# Nanobody edits against a PilZ domain-containing protein

A glutamine on one of the target's strands lies at the heart of the site, where two loops of the starting nanobody meet it. The target is a PilZ domain-containing protein from Alphaproteobacteria. Every structure and every verdict on binding here is computed rather than measured.

Target sequence: MIKQARPGNYEMRHASRLPVSLVVTAEHRRLGEIKLNIRNISAQGFMVQGGLDLQRGERLEVHLPIVGRMDALLVWSHDGRTGFQLERVMRDEDLRRLVRQFQDEPCIRDH

Starting nanobody: QVQLQESGGGLVQAGGSLRLSCAASGNTENINLMGWYRQAPGKEREFVAAINRDGTAYYADSVKGRFTISRDNAKNTVYLQMNSLKPEDTAVYYCASLVTRYWGQGTQVTVSS

Computed backbone of the complex, before any changes:
Amino acid sequence: MIKQARPGNYEMRHASRLPVSLVVTAEHRRLGEIKLNIRNISAQGFMVQGGLDLQRGERLEVHLPIVGRMDALLVWSHDGRTGFQLERVMRDEDLRRLVRQFQDEPCIRDH
Amino acid sequence: QVQLQESGGGLVQAGGSLRLSCAASGNTENINLMGWYRQAPGKEREFVAAINRDGTAYYADSVKGRFTISRDNAKNTVYLQMNSLKPEDTAVYYCASLVTRYWGQGTQVTVSS
């Protein structure tokens, strides 16, 4: 029996990236200390707004709140955004605390 | 404390293929990235390919389309299939748990014209 692809099981590709507004410091072997404007994050990685003078495959040591120091690999850069993957998967409780502390606030209505 | 064991290097003629393997042992829990760097004589170590825990692969432009990285999470092992090899691919290939600063001993790949 030939197994057919199932509609509706399509959503396996996306990472559960969560919106944050978080500026951190990072260390690079050539550039020294730089700042990263992190705009979304998951247990595996994060996206930075702004171009960096770095190439794919370069490494940074990032200083994440709650988590501490962790190395990250630059994996893509385009359209003024840069994507990184972390060396290890972040623990779920650490991610939740980080997102709760640095996520964008819900829209606040007048009164 | 991650230990990396590379294998599969050797001498091959241009146009040929080799498959490198890297087995990780020790504190491998929650490792996200594994991959390969290479260093040719007189050059700095350069990125070749990486694969994350969910199987998404990343490649240097110089090897894209010719090299394929894959991963067996049950064995904590990463593979690099190298096709259409060129003399400029000659280097020591290092497996890395890419951002933990742990490196294997390296495996020599020599591509003769």
């Amino acid at each position: 029996m030939i197994k057919q692809a199932r509609p509706g099981n399509y959503e396996m590709r996306h990472a559960s990236r969560l919106p944050v507004s978080l500026v951190v410091t990072a260390e690079h072997r050539r550039l020294g200390e730089i700042k990263l404007n992190i705009r979304n994050i998951s247990a595996q990685g994060f996206m930075v707004q702004g171009g960096l003078d770095l190439q794919r495959g370069e490494r940074l040591e990032v200083h994440l709140p709650i988590v501490g120091r962790m190395d990250a690999l630059l994996v893509w850069s385009h359209d003024g955004r840069t994507g990184f993957q972390l060396e290890r998967v972040m623990r779920d409780e650490d991610l939740r605390r980080l997102v709760r502390q640095f996520q964008d606030e819900p829209c606040i209505r007048d009164h | 404390q991650v230990q990396l064991q590379e294998s599969g290097g050797g001498l091959v003629q241009a146009g040929g293929s080799l498959r490198l393997s890297c087995a990780a042992s020790g504190n491998t829990e929650n490792i996200n990235l594994m991959g390969w760097y290479r260093q040719a004589p007189g050059k700095e170590r350069e990125f070749v390919a990486a694969i994350n825990r969910d199987g998404t692969a990343y490649y240097a432009d110089s090897v894209k389309g010719r090299f394929t990285i894959s991963r067996d999470n049950a064995k904590n092992t990463v593979y690099l299939q190298m096709n259409s090899l060129k003399p400029e691919d000659t280097a020591v290939y290092y497996c890395a748990s890419l951002v933990t600063r742990y490196w294997g001993q390296g495996t020599q790949v020599t591509v003769s014209s």

Numbering is sequential along each chain and follows no antibody scheme. The glutamine, target Gln85, meets binder Asn32 and Leu33 in CDR1 and Asn52 and Tyr58 in CDR2. CDR1 also runs along target Glu87 to Val89, while CDR3 reaches target Asp71 and Leu73. Each trial edits the binder and is compared with the reference, the best design so far.

Trial 1. The edits are asparagine 30 to aspartate and isoleucine 31 to histidine. Asn30 shares a backbone hydrogen bond with target Val89, and Ile31 grazes target Glu87 and Arg88. The variant scores far below the starting design and has no reliable placement. Either edit could be responsible.

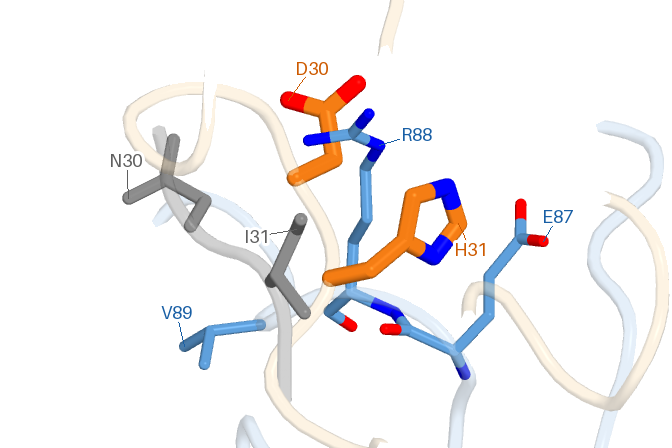
Asparagine 30 to aspartate and isoleucine 31 to histidine, overlaid on the reference pose, with old side chains gray, new ones orange, and target Glu87, Arg88 and Val89 blue. Throughout, dashed lines are the polar contacts of just the one model drawn; a bond that most other predictions lack is treated as absent in the text.

Trial 2. Isoleucine 31 to lysine is tried alone, at the fringe of target Glu87 and Arg88. By the model, this variant is much less likely to bind, and its pose is uncertain. Since Ile31 hardly meets the target, its hydrophobic side chain may instead support the shape of CDR1.

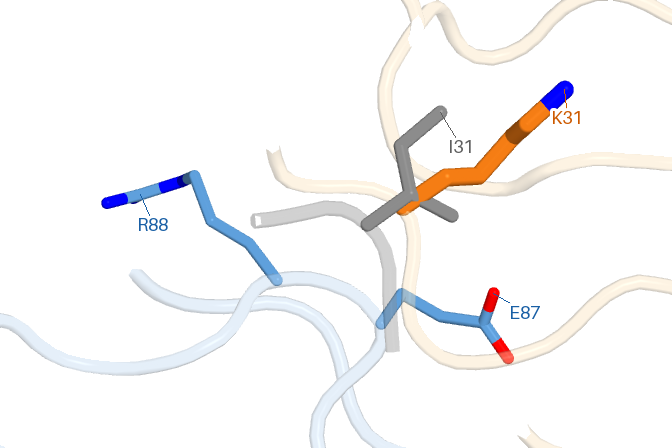
Isoleucine 31 to lysine, with target Glu87 and Arg88.

Trial 3. Tyrosine 59 to tryptophan accompanies valine 99 to isoleucine. Tyr59 hydrogen-bonds through its backbone to target Arg56, and Val99 rests against target Leu73 and Glu87. The variant scores about level with the reference and is not kept. Trp59 and binder Ile51 and Asp54 now reach target Ala5 to Pro7, while Ile99 makes only glancing contact, so gains and losses may cancel.

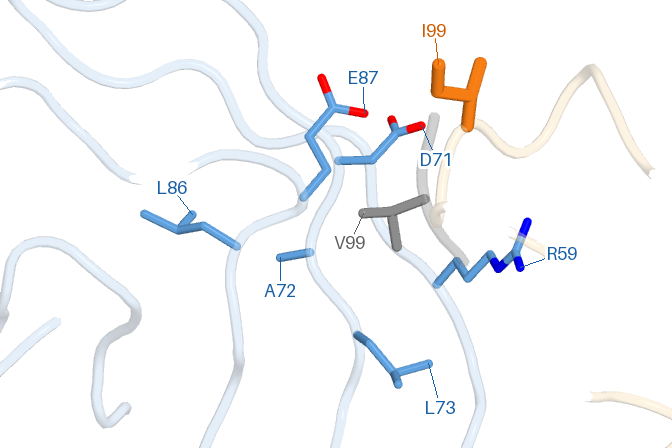
Valine 99 to isoleucine, with target Asp71, Leu73 and Glu87.

Trial 4. Asparagine 30 to aspartate is paired with asparagine 52 to arginine. Asn30 bonds to the backbone of target Val89, and Asn52 hydrogen-bonds to target Gln85. The pair underperforms heavily in silico, yielding no dependable pose. A long, charged arginine may not fit where a short amide meets the glutamine, though neither edit is isolated.

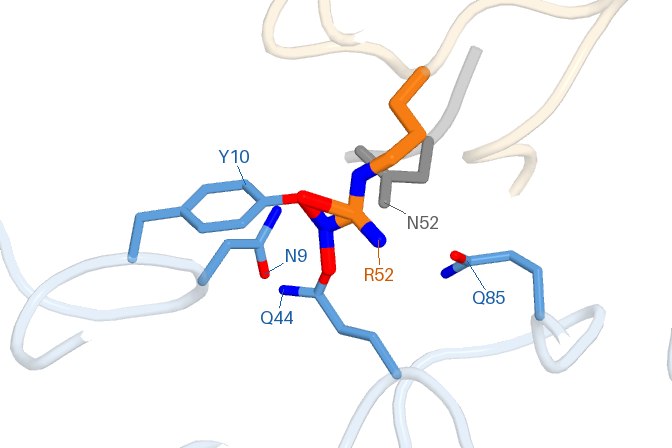
Asparagine 52 to arginine, with target Gln44 and Gln85.

Trial 5. Asparagine 30 to tyrosine changes the backbone partner of target Val89. The variant scores below the reference and cannot be placed with confidence. Tyrosine offers the same backbone groups, so its bulky ring may be the obstacle.

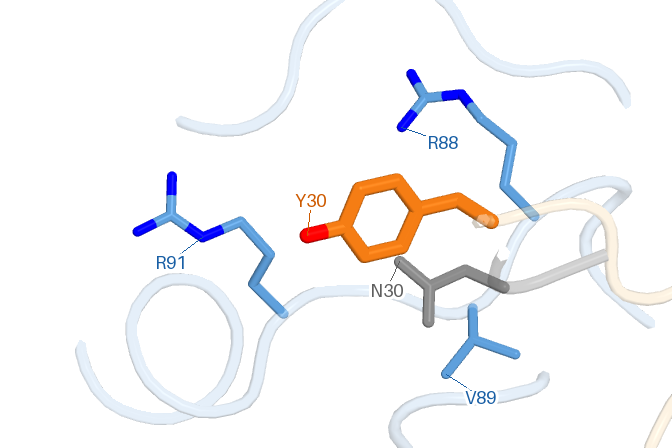
Asparagine 30 to tyrosine, with target Arg88, Val89 and Arg91.

Trial 6. The edits are tyrosine 58 to phenylalanine and valine 99 to alanine. Tyr58 lies against target Val75 and Gln85, and Val99 against target Leu73 and Glu87. The variant outperforms the starting design in silico and becomes the reference. Phe58 keeps the same partners without a hydroxyl, while Ala99 settles against target Arg59, Asp71 and Ala72. A smaller residue may seat CDR3 better, but the gain could come from either edit.

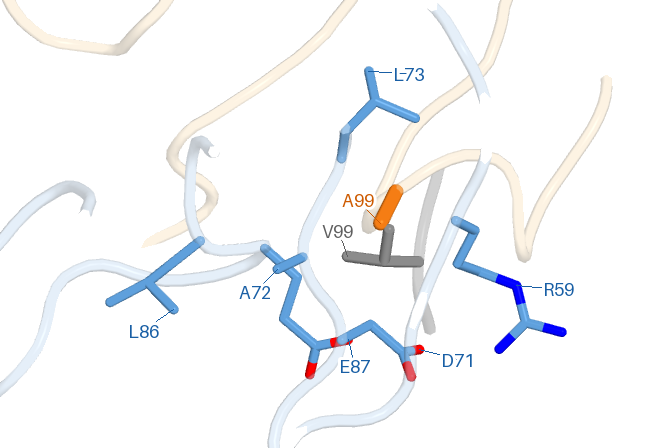
Valine 99 to alanine, with target Arg59, Asp71 and Ala72.

Trial 7. Threonine 28 to isoleucine comes with leucine 33 to tryptophan. Thr28 brushes target Arg88, and Leu33 sits against target Leu73 and Gln85. Predicted binding is about as likely as before, and the reference stands. Both new residues keep those partners, while contact with target Arg59 passes from binder Ala99 to Leu98. Position 33 appears to accept a larger hydrophobic group.

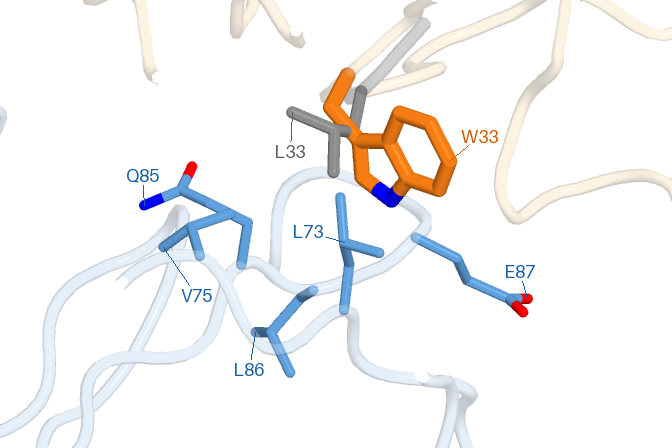
Leucine 33 to tryptophan, with target Leu73, Val75 and Gln85.

Trial 8. This trial combines asparagine 32 to glutamine, asparagine 52 to aspartate and leucine 98 to phenylalanine. Asn32 hydrogen-bonds to the target backbone at Gln44, Leu86 and Glu87, both asparagines bond to target Gln85, and Leu98 touches target Glu87 and Arg88. The combination scores far below the reference, with no trustworthy pose. Lengthening residue 32 could misalign its hydrogen bonds, although the other edits may contribute.

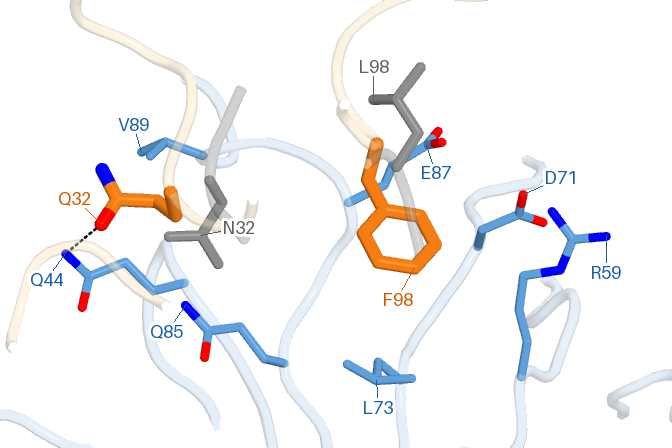
Asparagine 32 to glutamine and leucine 98 to phenylalanine, with target Gln44, Gln85 and Glu87.

Trial 9. Isoleucine 31 to tyrosine joins leucine 33 to proline. Ile31 skims target Glu87 and Arg88, while Leu33 contacts target Leu73 and Gln85. The model finds binding much less likely and gives no firm placement. Proline restricts the backbone and could distort CDR1, as could replacing Ile31.

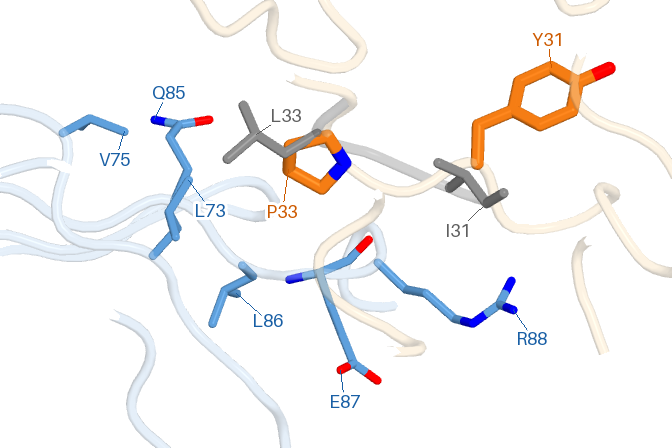
Isoleucine 31 to tyrosine and leucine 33 to proline, overlaid on the reference pose, with target Leu73, Gln85 and Arg88.

Trial 10. The edits are asparagine 32 to tyrosine and leucine 98 to glutamate. Asn32 bonds to target Gln85 and the nearby backbone, and Leu98 leans on target Glu87 and Arg88. In silico, the variant underperforms the reference. Tyr32 stays in contact but loses the hydrogen bonds, and binder Asn27, Asn30 and Arg53 also lose contacts. Glu98 brings a negative charge near target Glu87, so repulsion probably adds to the cost.

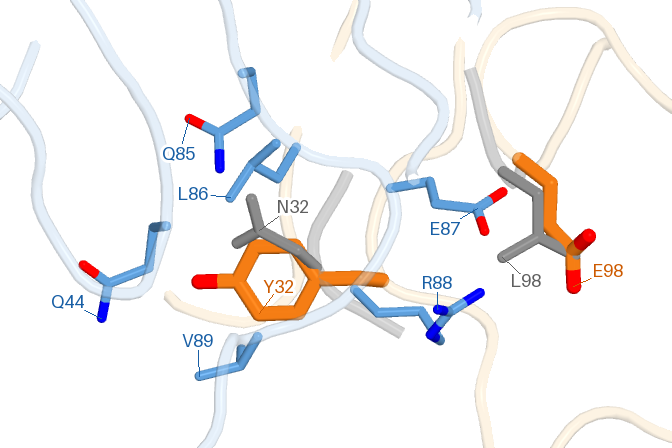
Asparagine 32 to tyrosine and leucine 98 to glutamate, with target Gln44, Gln85 and Glu87.

Trial 11. Threonine 56 to asparagine alters a CDR2 residue with no consistent target contact. The result scores on a par with the reference and is not adopted. Asn56 gains a hydrogen bond to target His14, but at the rim such a bond may merely replace one with water.

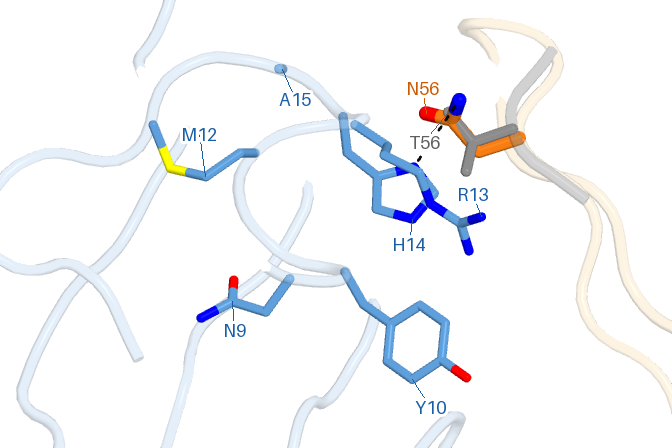
Threonine 56 to asparagine, with target Arg13, His14 and Ala15.

Trial 12. Tyrosine 59 to arginine replaces a residue whose backbone bonds to target Arg56. The computed outcome is essentially unchanged, and the reference stays. The bond survives, which suggests that the side chain matters little here.

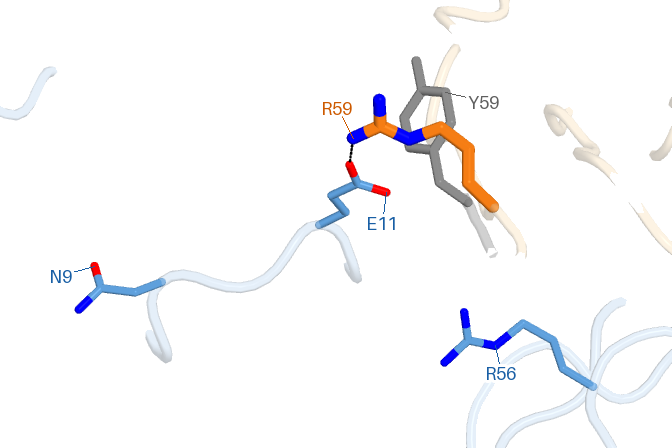
Tyrosine 59 to arginine, with target Asn9, Glu11 and Arg56.

Trial 13. This trial combines asparagine 30 to aspartate, aspartate 54 to leucine and threonine 56 to asparagine. Asn30 pairs with the backbone of target Val89, Asp54 hydrogen-bonds to target Gln44, and Thr56 has no regular partner. The variant scores above the reference, and all three edits carry forward. Asp30 keeps the backbone bond and adds a salt bridge to target Arg88, while Leu54 lies against target Ala15 and Gln44. These are the likelier contributors, since Asn56 lacks a lasting contact and is neutral alone. The result also points suspicion toward His31 and Arg52 in trials 1 and 4.

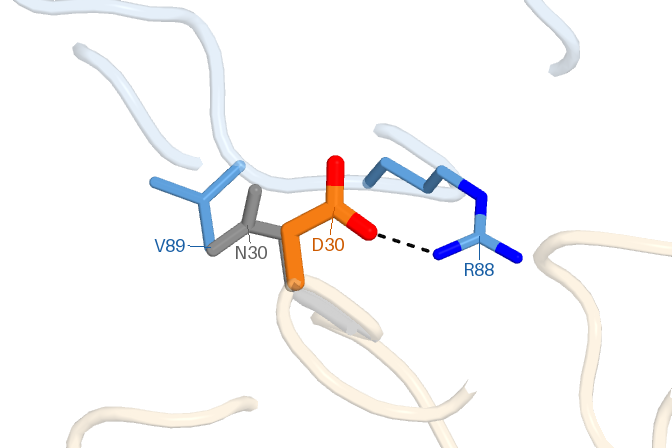
Asparagine 30 to aspartate, with target Arg88 and Val89.

Trial 14. The edits are aspartate 30 to asparagine, leucine 54 to aspartate and phenylalanine 58 to tyrosine. Asp30 meets target Arg88 and Val89, Leu54 target Ala15 and Gln44, and Phe58 target Val75 and Gln85. The variant is less likely to bind, by the model. The salt bridge and the contact with target Ala15 disappear while Tyr58 keeps its partners, consistent with a contribution from position 30, 54 or both.

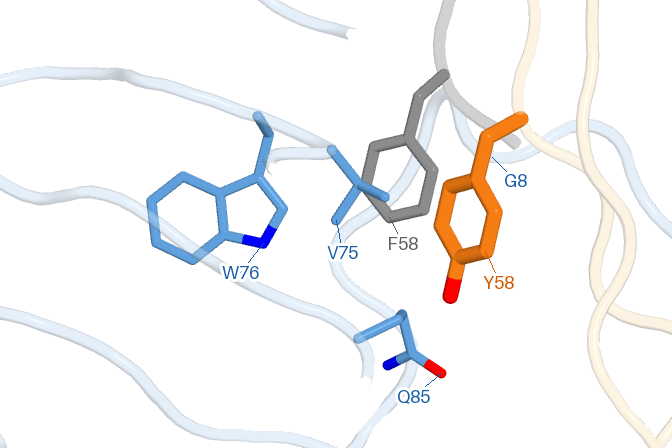
Phenylalanine 58 to tyrosine, with target Val75, Trp76 and Gln85.

Trial 15. Asparagine 32 to tyrosine is paired with leucine 33 to alanine. Asn32 bonds to the target backbone, and Leu33 covers target Leu73 and Gln85. The pair scores far below the reference, and no convincing pose emerges. It probably gives up both the amide's hydrogen bonds and the hydrophobic packing beside them.

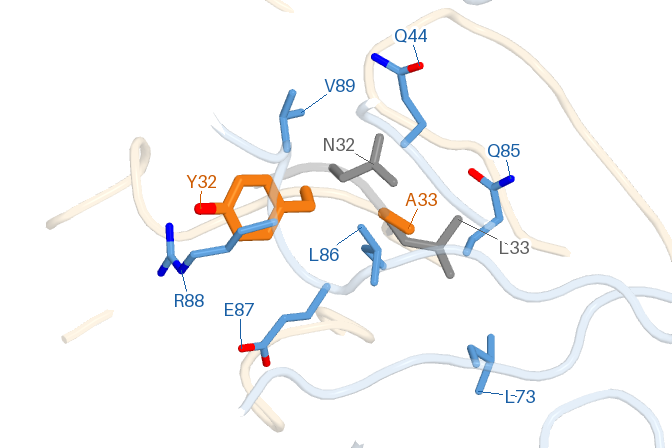
Asparagine 32 to tyrosine and leucine 33 to alanine, overlaid on the reference pose, with target Gln44, Leu73 and Gln85.

Trial 16. Asparagine 27 to glutamine, aspartate 30 to threonine and leucine 54 to alanine come together. Asn27 grazes target Arg88, Asp30 forms a salt bridge with it, and Leu54 touches target Ala15 and Gln44. The variant underperforms by a wide margin in silico. Gln27 has no stable contact, Thr30 loses the salt bridge and backbone bond, and Ala54 scarcely reaches target Gln44. These losses plausibly add up.

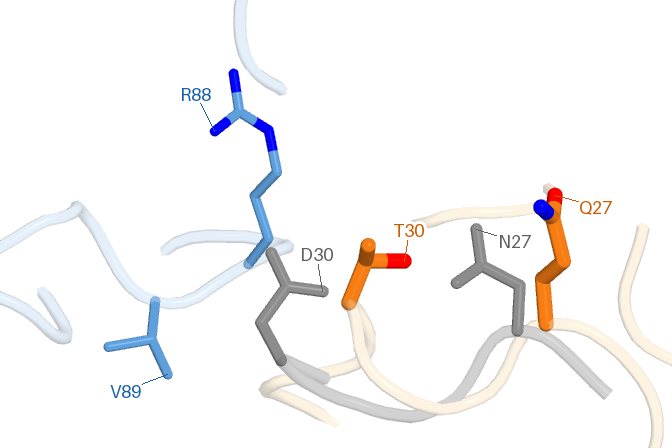
Asparagine 27 to glutamine and aspartate 30 to threonine, with target Arg88 and Val89.

Trial 17. Leucine 33 to lysine accompanies tyrosine 59 to phenylalanine. Leu33 rests on target Leu73 and Gln85, and the Tyr59 backbone bonds to target Arg56. Binding is predicted to be far less likely, and the pose is unresolved. Since position 59 tolerates other substitutions, the likelier cause is a charge placed against hydrophobic target Leu73.

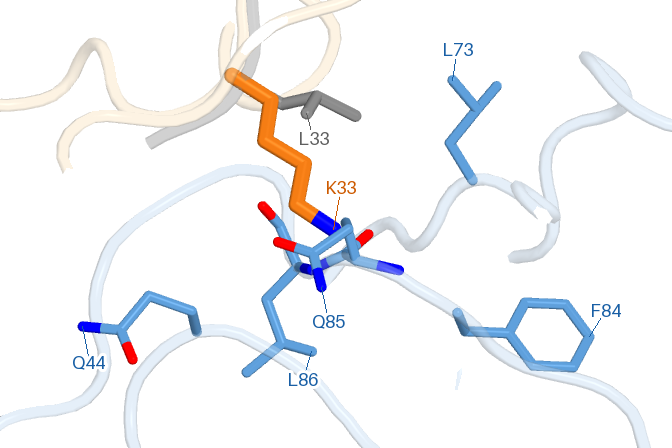
Leucine 33 to lysine, overlaid on the reference pose, with target Leu73 and Gln85.

Trial 18. Leucine 98 to glycine removes a CDR3 side chain that, in the current reference, touches target Leu73. The variant outperforms the reference in silico and replaces it. Gly98 only brushes target Asp71 and Glu87, but binder Ala99 gains packing against target Asp71 and Ala72. Less bulk or a freer backbone may let the loop settle closer.

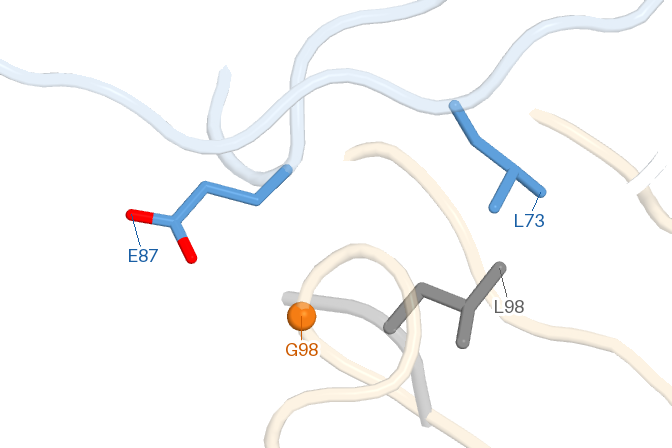
Leucine 98 to glycine, with target Leu73 and Glu87.

Trial 19. The edits are leucine 33 to proline and leucine 54 to histidine. Leu33 contacts target Leu73 and Gln85, and Leu54 target Ala15 and Gln44. The variant scores far below the reference and lacks a credible placement. Proline is a suspect, as in trial 9, though it is never tested alone.

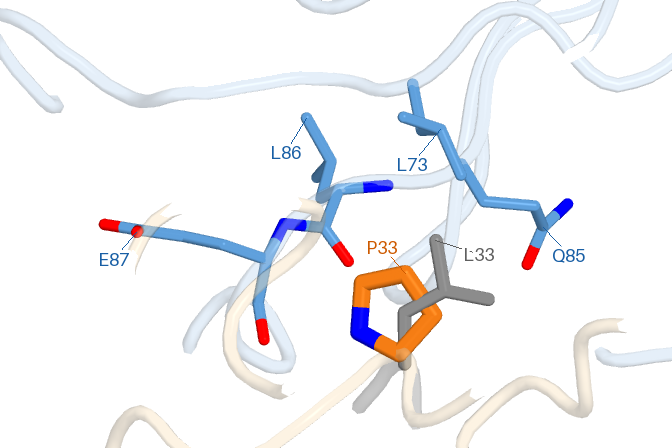
Leucine 33 to proline, overlaid on the reference pose, with target Leu73 and Gln85.

The best design is that of trial 18, which scores far above the start and has a confidently predicted interface. It differs from the start by Asp30, Leu54, Asn56, Phe58, Gly98 and Ala99.

Final nanobody: QVQLQESGGGLVQAGGSLRLSCAASGNTEDINLMGWYRQAPGKEREFVAAINRLGNAFYADSVKGRFTISRDNAKNTVYLQMNSLKPEDTAVYYCASGATRYWGQGTQVTVSS

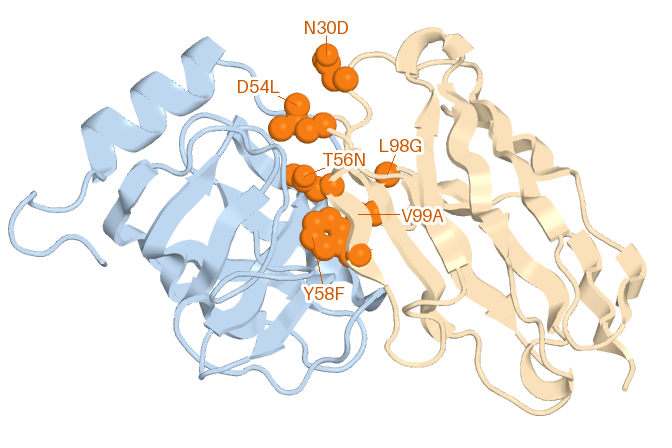
The final complex, with the target pale blue, the binder pale orange and side chains that differ from the start as orange spheres.

Against this target, the predictions favor short amides at binder positions 32 and 52, bonding to the target backbone and Gln85 respectively. Around them they favor a sizable hydrophobic residue at 33 against target Leu73, an aromatic ring at 58 against target Val75, and leucine at 54 near target Ala15. Aspartate suits position 30 beside target Arg88, although the final model retains its packing and backbone bond without the salt bridge. In CDR3, small residues at 98 and 99 are preferred. Salt bridges from binder Asp61 to target Arg56, and from binder Arg101 to target Asp71 and Glu87, flank the interface but are untested by edits.

The predictions disfavor tyrosine at binder position 30 and lysine at 31, where isoleucine seems best retained. With less certainty, because the edits come in combination, they also argue against larger residues at 32, proline, alanine or lysine at 33, a charge at 52, and an acid at 98 facing target Glu87.